The binder covers a patch of a putative quinol monooxygenase from Microbacteriaceae where a helical stretch runs into a loop and then a strand. Nonpolar side chains and exposed backbone make up much of this surface, with charged residues alongside.

Target sequence: MTYLLINKLTTQPGKRDEVTQILLTSGAAFDDQEACLMSLVSHDTNEDDVVWVQDVWTDRAAHERAMADPRMQEYVRAAIPLLAGMPEQHEIVVAGGKIPFDLG

The starting design is a 73-residue minibinder that meets it mainly through two helices: GKSASEIYKIMERLYNKYKAEIESSKKLSPEEQKELKQEIAHIAMLYYADKGEEMTEEELDEELEEVVEEAIQ

The two are predicted to dock like this:
Amino acid sequence: MTYLLINKLTTQPGKRDEVTQILLTSGAAFDDQEACLMSLVSHDTNEDDVVWVQDVWTDRAAHERAMADPRMQEYVRAAIPLLAGMPEQHEIVVAGGKIPFDLG
Amino acid sequence: GKSASEIYKIMERLYNKYKAEIESSKKLSPEEQKELKQEIAHIAMLYYADKGEEMTEEELDEELEEVVEEAIQ
Repeated sequence: MTYLLINKLTTQPGKRDEVTQILLTSGAAFDDQEACLMSLVSHDTNEDDVVWVQDVWTDRAAHERAMADPRMQEYVRAAIPLLAGMPEQHEIVVAGGKIPFDLG
Repeated sequence: GKSASEIYKIMERLYNKYKAEIESSKKLSPEEQKELKQEIAHIAMLYYADKGEEMTEEELDEELEEVVEEAIQ
């Protein structure tokens, strides 16, 4: 089933743009993979140090393969010192909606 | 090897265990608590970034315990 990960990241003061660039770079590295249907990096409107990341995958195994990629591990390691706390991650299945991709 | 989901859940569980211990301490100021929570979060995130290959769950637990105990004692 179509798999959605929502991550809330809190950055060190003044580091939101740098974290954003890491996230956009890592997302672009997987743009040509059929399994990553959408990747959004968004800035919280109220908190200057909060970034939201929403990734949609064709299935859980596709996400697991992406996370096993050494390039992704390097992006994660680079972001860690720029974060002020633990990410909050929500793992959910897309049931439908007005979306730019087909549900399989 | 453990899946990314399994590794994330281990990281989250251990972080929350020690976050709760830090927050219940009467020996740390609010700013000291914030800094210590950030430190243990970074340690836990490195475990996740390495896919649990550089240390075991038990070693992560021990490292977090040591860091928190040294700060609170």

All structures and binding effects here are computed, and none has been tested experimentally. Each step makes replacements in the parent, the best design so far.

## Step 1: Positions 4 and 49

Q: Binder Ala4, in the first helix, touches target Met67 and hydrogen-bonds through its backbone to Glu64. Ala49, in the second, rests on target Val76. Does Ala4Asn/Ala49Gln render the binder less effective?

A: Yes, far less effective in the prediction, so the parent stays. The variant cannot be placed reliably on the target. Either larger, polar side chain may fit poorly against these nonpolar partners.

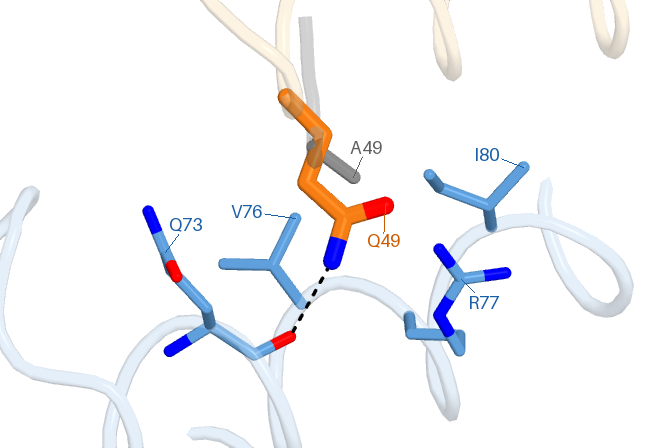
Ala49Gln near target Gln73, Val76, Arg77 and Ile80, with the old side chain gray, the new one orange and target residues blue. The close-ups each come from a single predicted structure, whose polar contacts are dashed; the discussion ignores those that don't recur across predictions.

## Step 2: Positions 8 and 42

Q: Binder Tyr8 hydrogen-bonds to the target backbone at Pro87 and Gln89, as His42 does at Ile80 and Leu83. Does Tyr8Leu/His42Leu enhance binding?

A: No, it sharply reduces predicted binding. The leucines only graze target Gln89 and Ile80, and binder Ala4 and Ser5 lose their hold. Leucine side chains cannot hydrogen-bond, which probably contributes.

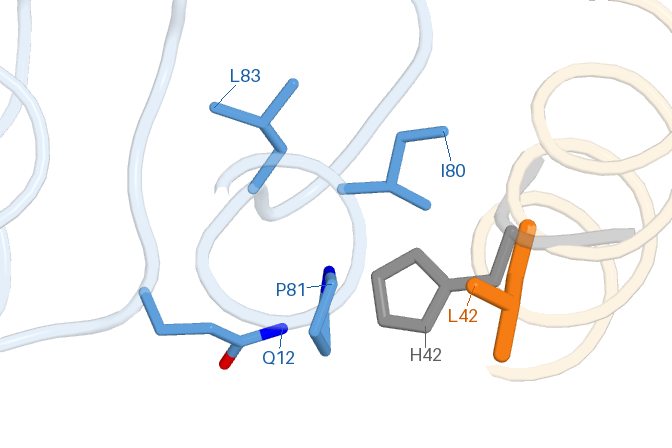
His42Leu beside target Ile80, Pro81 and Leu83.

## Step 3: Positions 15 and 41

Q: Binder Tyr15 leans on target Met86, and Ala41 lies against both Gly85 and Met86. What is the verdict on Tyr15Gln/Ala41Leu: tighter, looser or the same?

A: Much looser, by prediction, with no dependable binding position. Leucine may crowd the target loop, or glutamine may cover Met86 poorly.

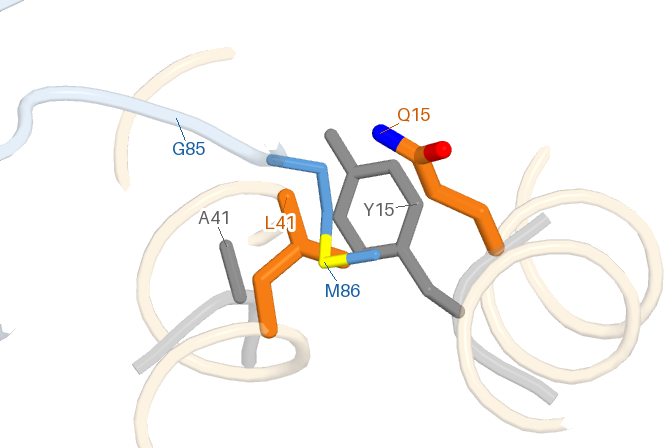
Tyr15Gln/Ala41Leu, laid onto the parent's pose, beside target Gly85 and Met86.

## Step 4: Position 38

Q: Gln38, in the binder's second helix, hydrogen-bonds to target Gln12 and touches Ala84. Is binding worse or better with Gln38Thr?

A: Predicted binding is better, and this variant becomes the parent. Threonine gives up Gln12 but still touches Ala84 and now hydrogen-bonds to its backbone. A short polar side chain may hold this loop with less flexibility to lose.

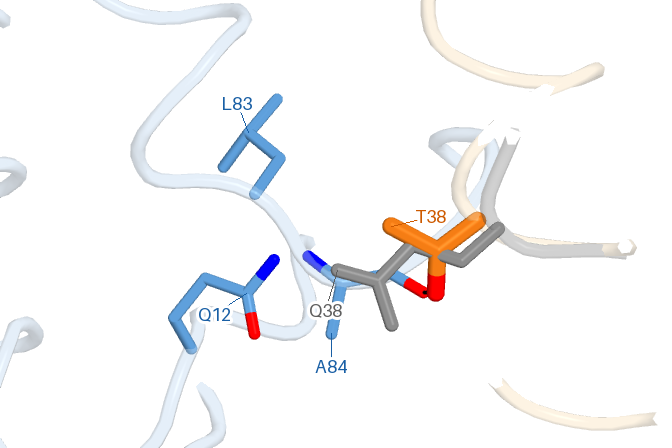
Gln38Thr with target Gln12, Leu83 and Ala84.

## Step 5: Position 11

Q: Met11, in the binder's first helix, sits against target Met86. Would Met11Leu help or hurt the interaction?

A: It is predicted to hurt. Leucine still touches Met86, and other binder residues even gain contacts, so the contacts do not explain the loss. Perhaps flexible, unbranched methionine fits more closely.

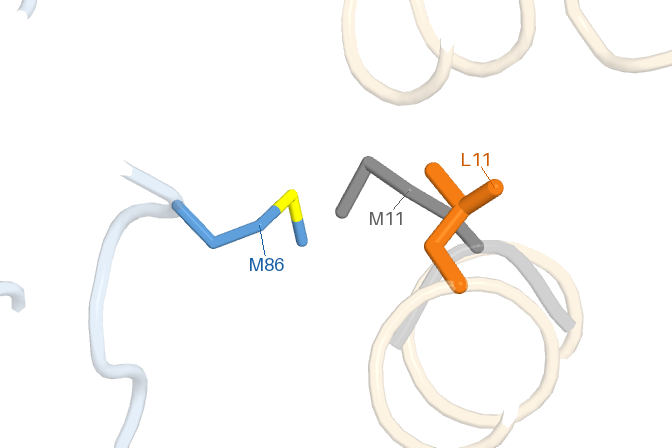
Met11Leu beside target Met86.

## Step 6: Positions 15 and 49

Q: Binder Tyr15 and Ala49 touch target Met86 and Val76, respectively. How would Tyr15Met/Ala49Phe change engagement?

A: It weakens modelled engagement. Met15 retains Met86, while Phe49 spreads across target Gln73, Val76, Arg77 and Ile80. However, binder Ala41, Met45 and Tyr48 lose packing, suggesting that the ring gains ground at its neighbours' expense.

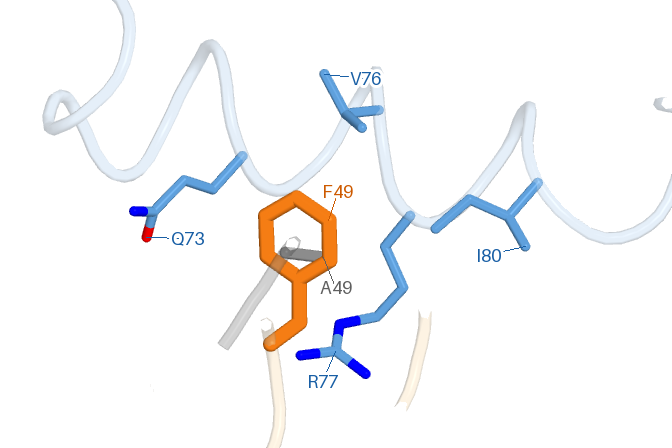
Ala49Phe among target Gln73, Val76, Arg77 and Ile80.

## Step 7: Positions 8 and 45

Q: Binder Tyr8 bonds to the backbone of target Pro87 and touches Gln89. Met45, in the second helix, meets target Ile80, Leu83 and Pro87. Does Tyr8Trp/Met45Leu render the binder less effective?

A: No, it is predicted to be more effective, and both replacements are kept. Trp8 loses the hydrogen bond but lies against Pro87 and Gln89, while Leu45 contacts Ile80, Met86 and Pro87. Improved nonpolar fit at either position may be responsible.

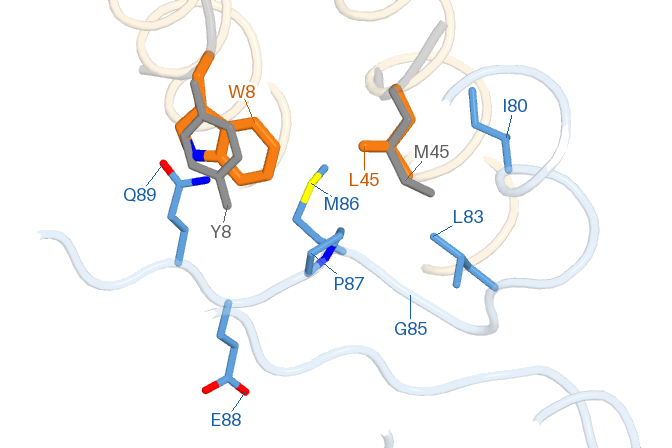
Tyr8Trp/Met45Leu with target Ile80, Met86, Pro87 and Gln89.

## Step 8: Positions 15 and 49

Q: Binder Tyr15 still touches target Met86. Ala49 now rests on target Arg77 and bonds to it through its own backbone. Does Tyr15Phe/Ala49Arg enhance binding?

A: No, predicted binding falls steeply. Phe15 keeps Met86, Arg49 contacts Val76 instead of Arg77, and binder Lys51 leaves target Gln73. A long, positive side chain near Arg77 is a plausible cause, though losing the tyrosine hydroxyl could also matter.

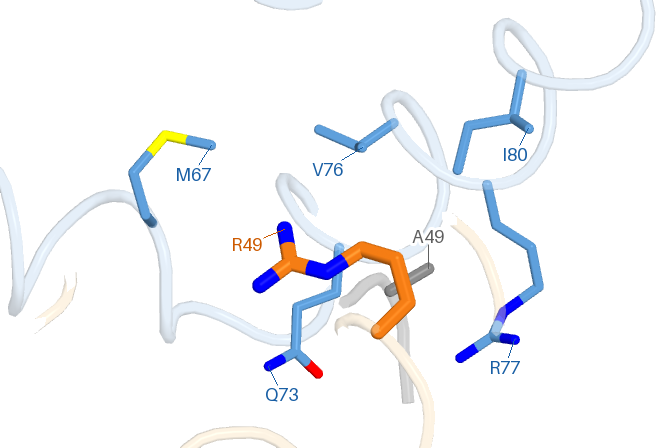
Ala49Arg near target Gln73, Val76 and Arg77.

## Step 9: Positions 46 and 50

Q: In the binder's second helix, Leu46 touches target Ile80 and Asp50 forms a salt bridge with target Arg77. Is Leu46Phe/Asp50Ser tighter, looser or the same?

A: About the same in predicted binding, so the parent stays. Phe46 lies against Arg77, which Ser50 hardly reaches. Binder Glu54 takes up a salt bridge to that arginine, possibly compensating.

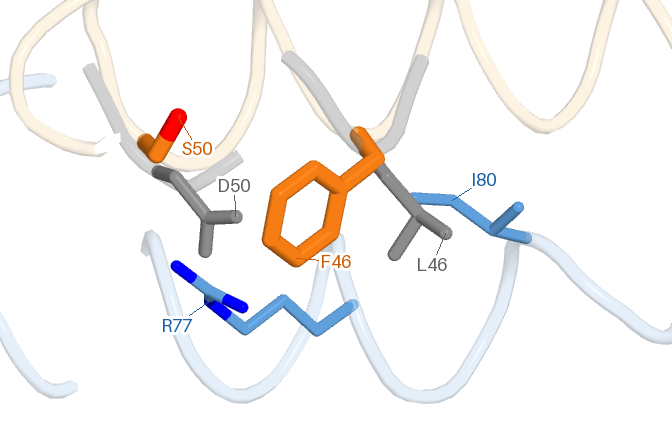
Leu46Phe/Asp50Ser beside target Arg77 and Ile80.

## Step 10: Positions 3 and 41

Q: Ser3, just before the binder's first helix, brushes target Glu64, while Ala41 sits against target Gly85 and Met86. Is binding worse or better with Ser3Asn/Ala41Glu?

A: Far worse, as computed, and no reliable complex emerges. The likelier cause is a large, charged side chain forced into the close space at position 41.

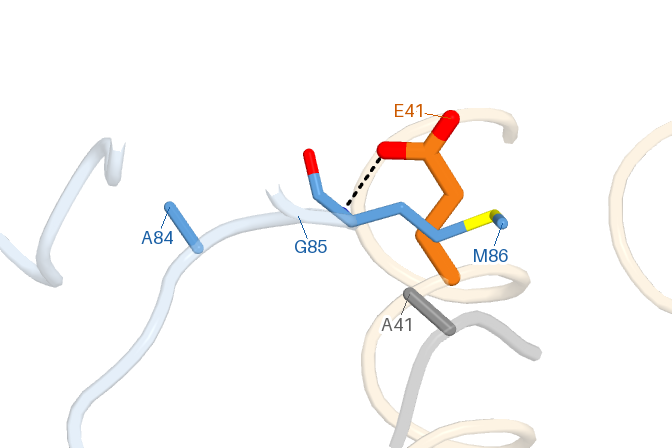
Ala41Glu near target Ala84, Gly85 and Met86.

## Step 11: Positions 38, 49 and 51

Q: Binder Thr38 bonds to target Ala84 and Ala49 to target Arg77. Lys51, in the loop after the second helix, touches target Gln73. Would Thr38Leu/Ala49Tyr/Lys51Val help or hurt?

A: It hurts the predicted interaction. Leu38 touches Ala84 without the hydrogen bond, Tyr49 meets Met67 and Val76, and Val51 meets Val76 and Arg77. The missing bond and some lost contacts along the binder's first helix may both contribute.

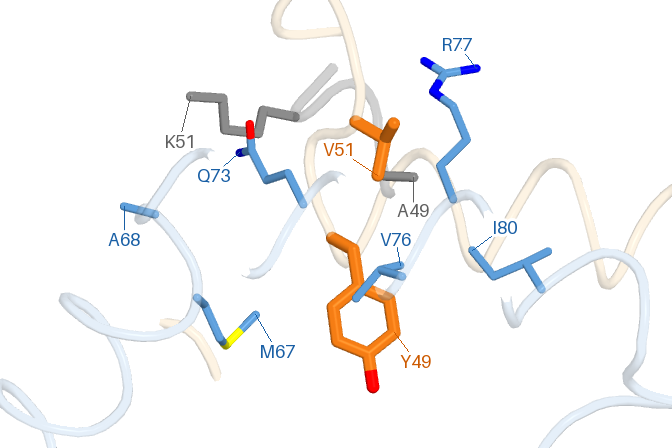
Ala49Tyr/Lys51Val with target Met67, Gln73, Val76 and Arg77.

## Step 12: Position 45

Q: Binder Leu45 nestles among target Ile80, Met86 and Pro87. How would Leu45Asn change engagement?

A: It greatly weakens predicted engagement. Asparagine keeps only Ile80, and binder Thr38, Ala41 and His42 also lose packing. This lone replacement suggests that the site needs nonpolar bulk, since burying an amide without hydrogen-bond partners is costly.

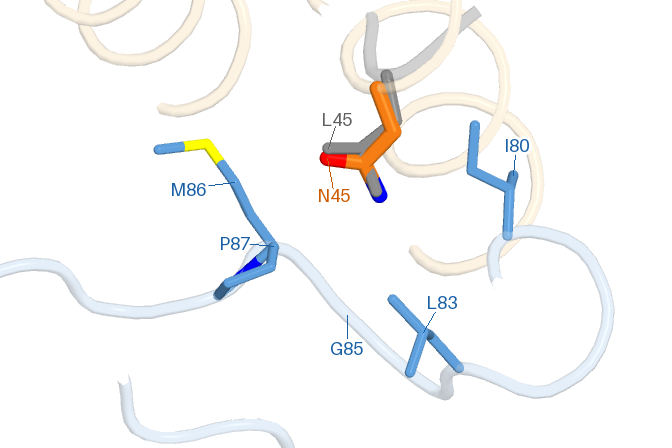
Leu45Asn among target Ile80, Met86 and Pro87.

## Step 13: Positions 46, 49 and 51

Q: Binder Leu46, Ala49 and Lys51 touch target Ile80, Arg77 and Gln73, respectively. Does Leu46Glu/Ala49Val/Lys51Leu render the binder less effective?

A: No, more effective by prediction, and all three replacements carry forward. Glu46 keeps Ile80 and adds a salt bridge to Arg77. Val49 contacts Gln73, Val76, Arg77 and Ile80, and Leu51 reaches target Ala68. Charge pairing and modest nonpolar growth may share the credit.

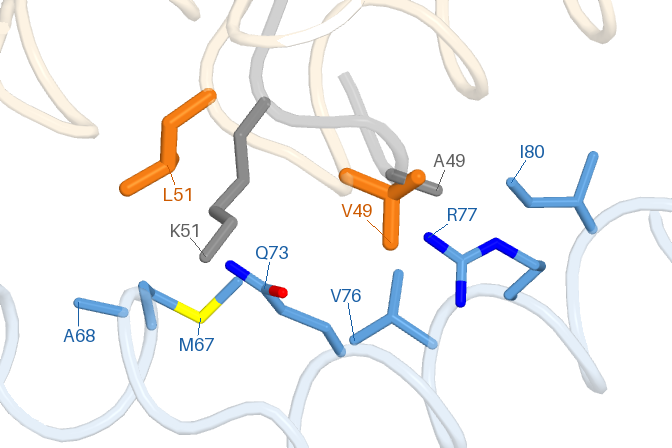
Ala49Val/Lys51Leu with target Ala68, Gln73, Val76, Arg77 and Ile80.

## Step 14: Positions 41, 45 and 51

Q: Binder Ala41 and Leu45 cover the target loop around Met86, and Leu51 touches target Ala68. Does Ala41Tyr/Leu45Ala/Leu51Ser enhance binding?

A: No, it reduces predicted binding. Tyr41 lies along target Leu83 through Met86 and bonds to the Ile80 backbone, but Ala45 and Ser51 scarcely reach the target. The binder shifts, and its Ala4 leaves Glu64 and Met67. The tyrosine apparently cannot make up for what is lost.

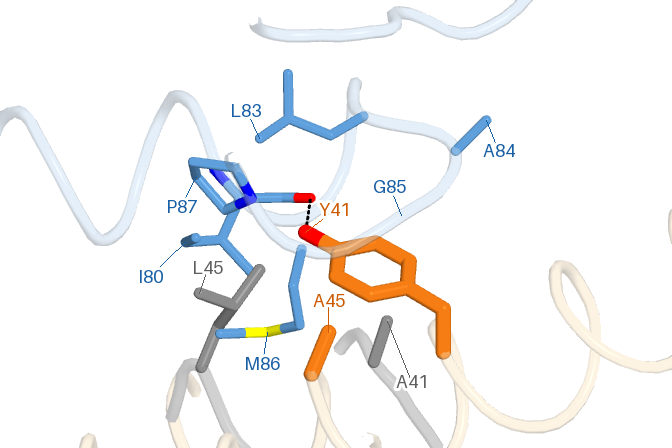
Ala41Tyr/Leu45Ala beside target Ile80 and Leu83 through Pro87.

## Step 15: Positions 5, 45 and 46

Q: Binder Ser5 hydrogen-bonds to target Arg60 and Glu64, Leu45 contacts Ile80, Met86 and Pro87, and Glu46 pairs with Arg77. Is Ser5Asp/Leu45Ala/Glu46Asp tighter, looser or the same?

A: Much looser in the model. Asp5 forms a salt bridge to Arg60 but sits near the target's like-charged Glu64 and Glu91. Ala45 retains only Ile80, and Asp46 loses Arg77. Repulsion and shortened reach could both count.

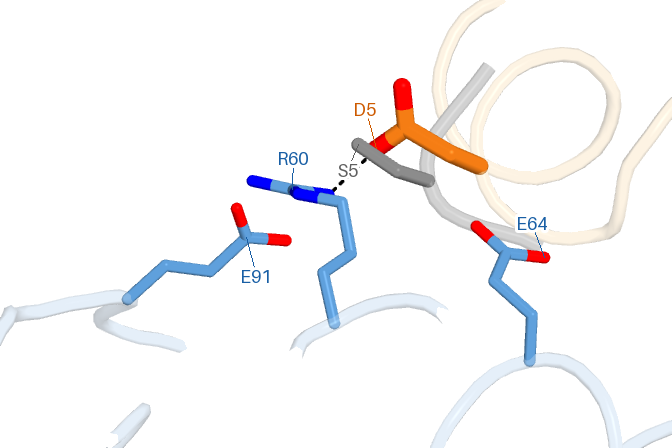
Ser5Asp among target Arg60, Glu64 and Glu91.

## Step 16: Positions 7 and 54

Q: Neither Ile7, in the binder's first helix, nor its loop residue Glu54 touches the target consistently. Is binding worse or better with Ile7Ala/Glu54Val?

A: Better, according to the prediction, and this becomes the parent. Neither new residue makes steady contact. Binder Glu46 gains packing against target Arg77 while Val49 loses Ile80, which does not clearly explain the gain. The effect may be indirect.

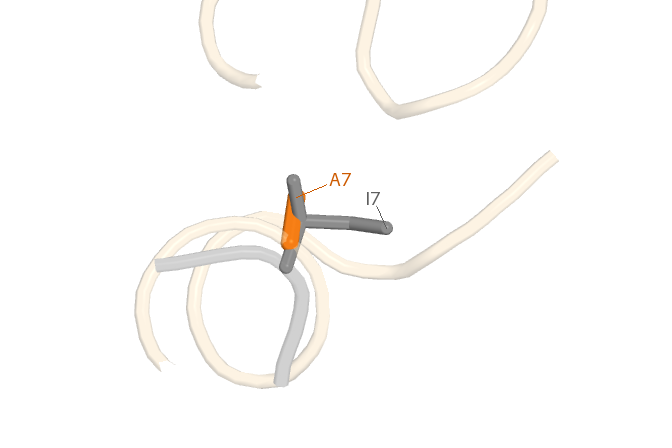
Ile7Ala, with no target residue close enough to draw.

## Step 17: Positions 46 and 51

Q: Binder Glu46 pairs with target Arg77 and touches Ile80, while Leu51 rests on target Ala68. Would Glu46Ser/Leu51Lys help or hurt?

A: It is expected to hurt, so the parent stays. Ser46 merely brushes Ile80, and Lys51 only skims Met67, Ala68 and Gln73. Losing the salt bridge, the packing or both probably accounts for this.

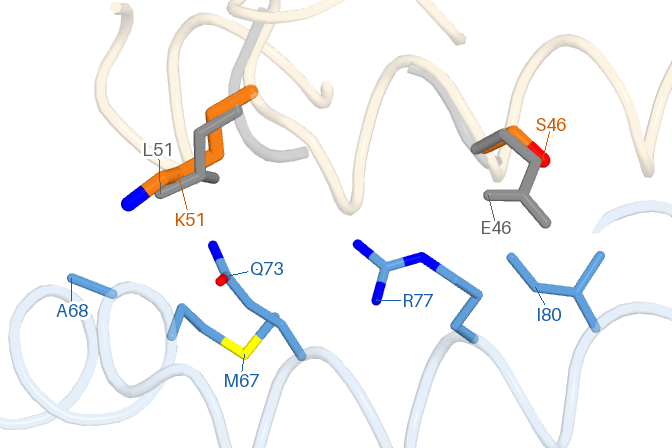
Glu46Ser/Leu51Lys near target Met67, Ala68, Gln73, Arg77 and Ile80.

## What the target asks of a binder

The best design comes from step 16 and is predicted to bind far better than the start. It carries Ile7Ala/Tyr8Trp/Gln38Thr/Met45Leu/Leu46Glu/Ala49Val/Lys51Leu/Glu54Val.

Final sequence: GKSASEAWKIMERLYNKYKAEIESSKKLSPEEQKELKTEIAHIALEYYVDLGEVMTEEELDEELEEVVEEAIQ

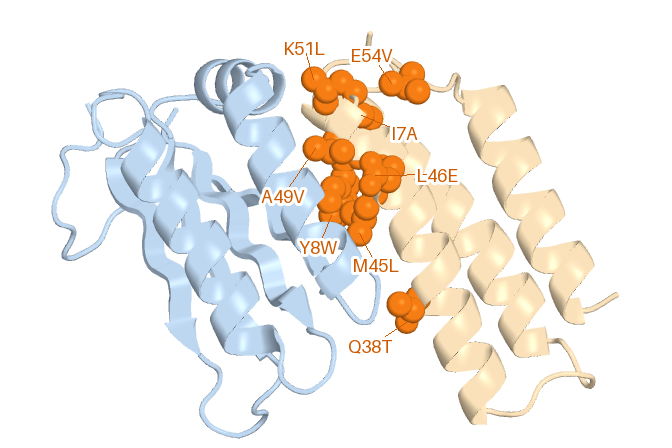
The final complex, with the target pale blue, the binder pale orange and side chains that differ from the start as orange spheres.

The predictions favor nonpolar cover from target Ile80 to Gln89: leucine at binder position 45, methionine at 11, tryptophan at 8, tyrosine at 15 and a small alanine at 41. Beside these, binder Thr38 and His42 supply hydrogen bonds to exposed target backbone.

Along the target's helical stretch, they favor binder Glu46 and Asp50 facing Arg77, compact Val49, and Leu51 against Ala68. Binder Ala4 and Ser5 hold target Glu64 through their backbones, and Tyr48 covers target Met67.

They disfavor a polar or tiny residue at 45, bulk or charge at 41, long or aromatic side chains at 49, and short ones at 46. Only positions 11, 38 and 45 are changed alone, so the other preferences are less certain.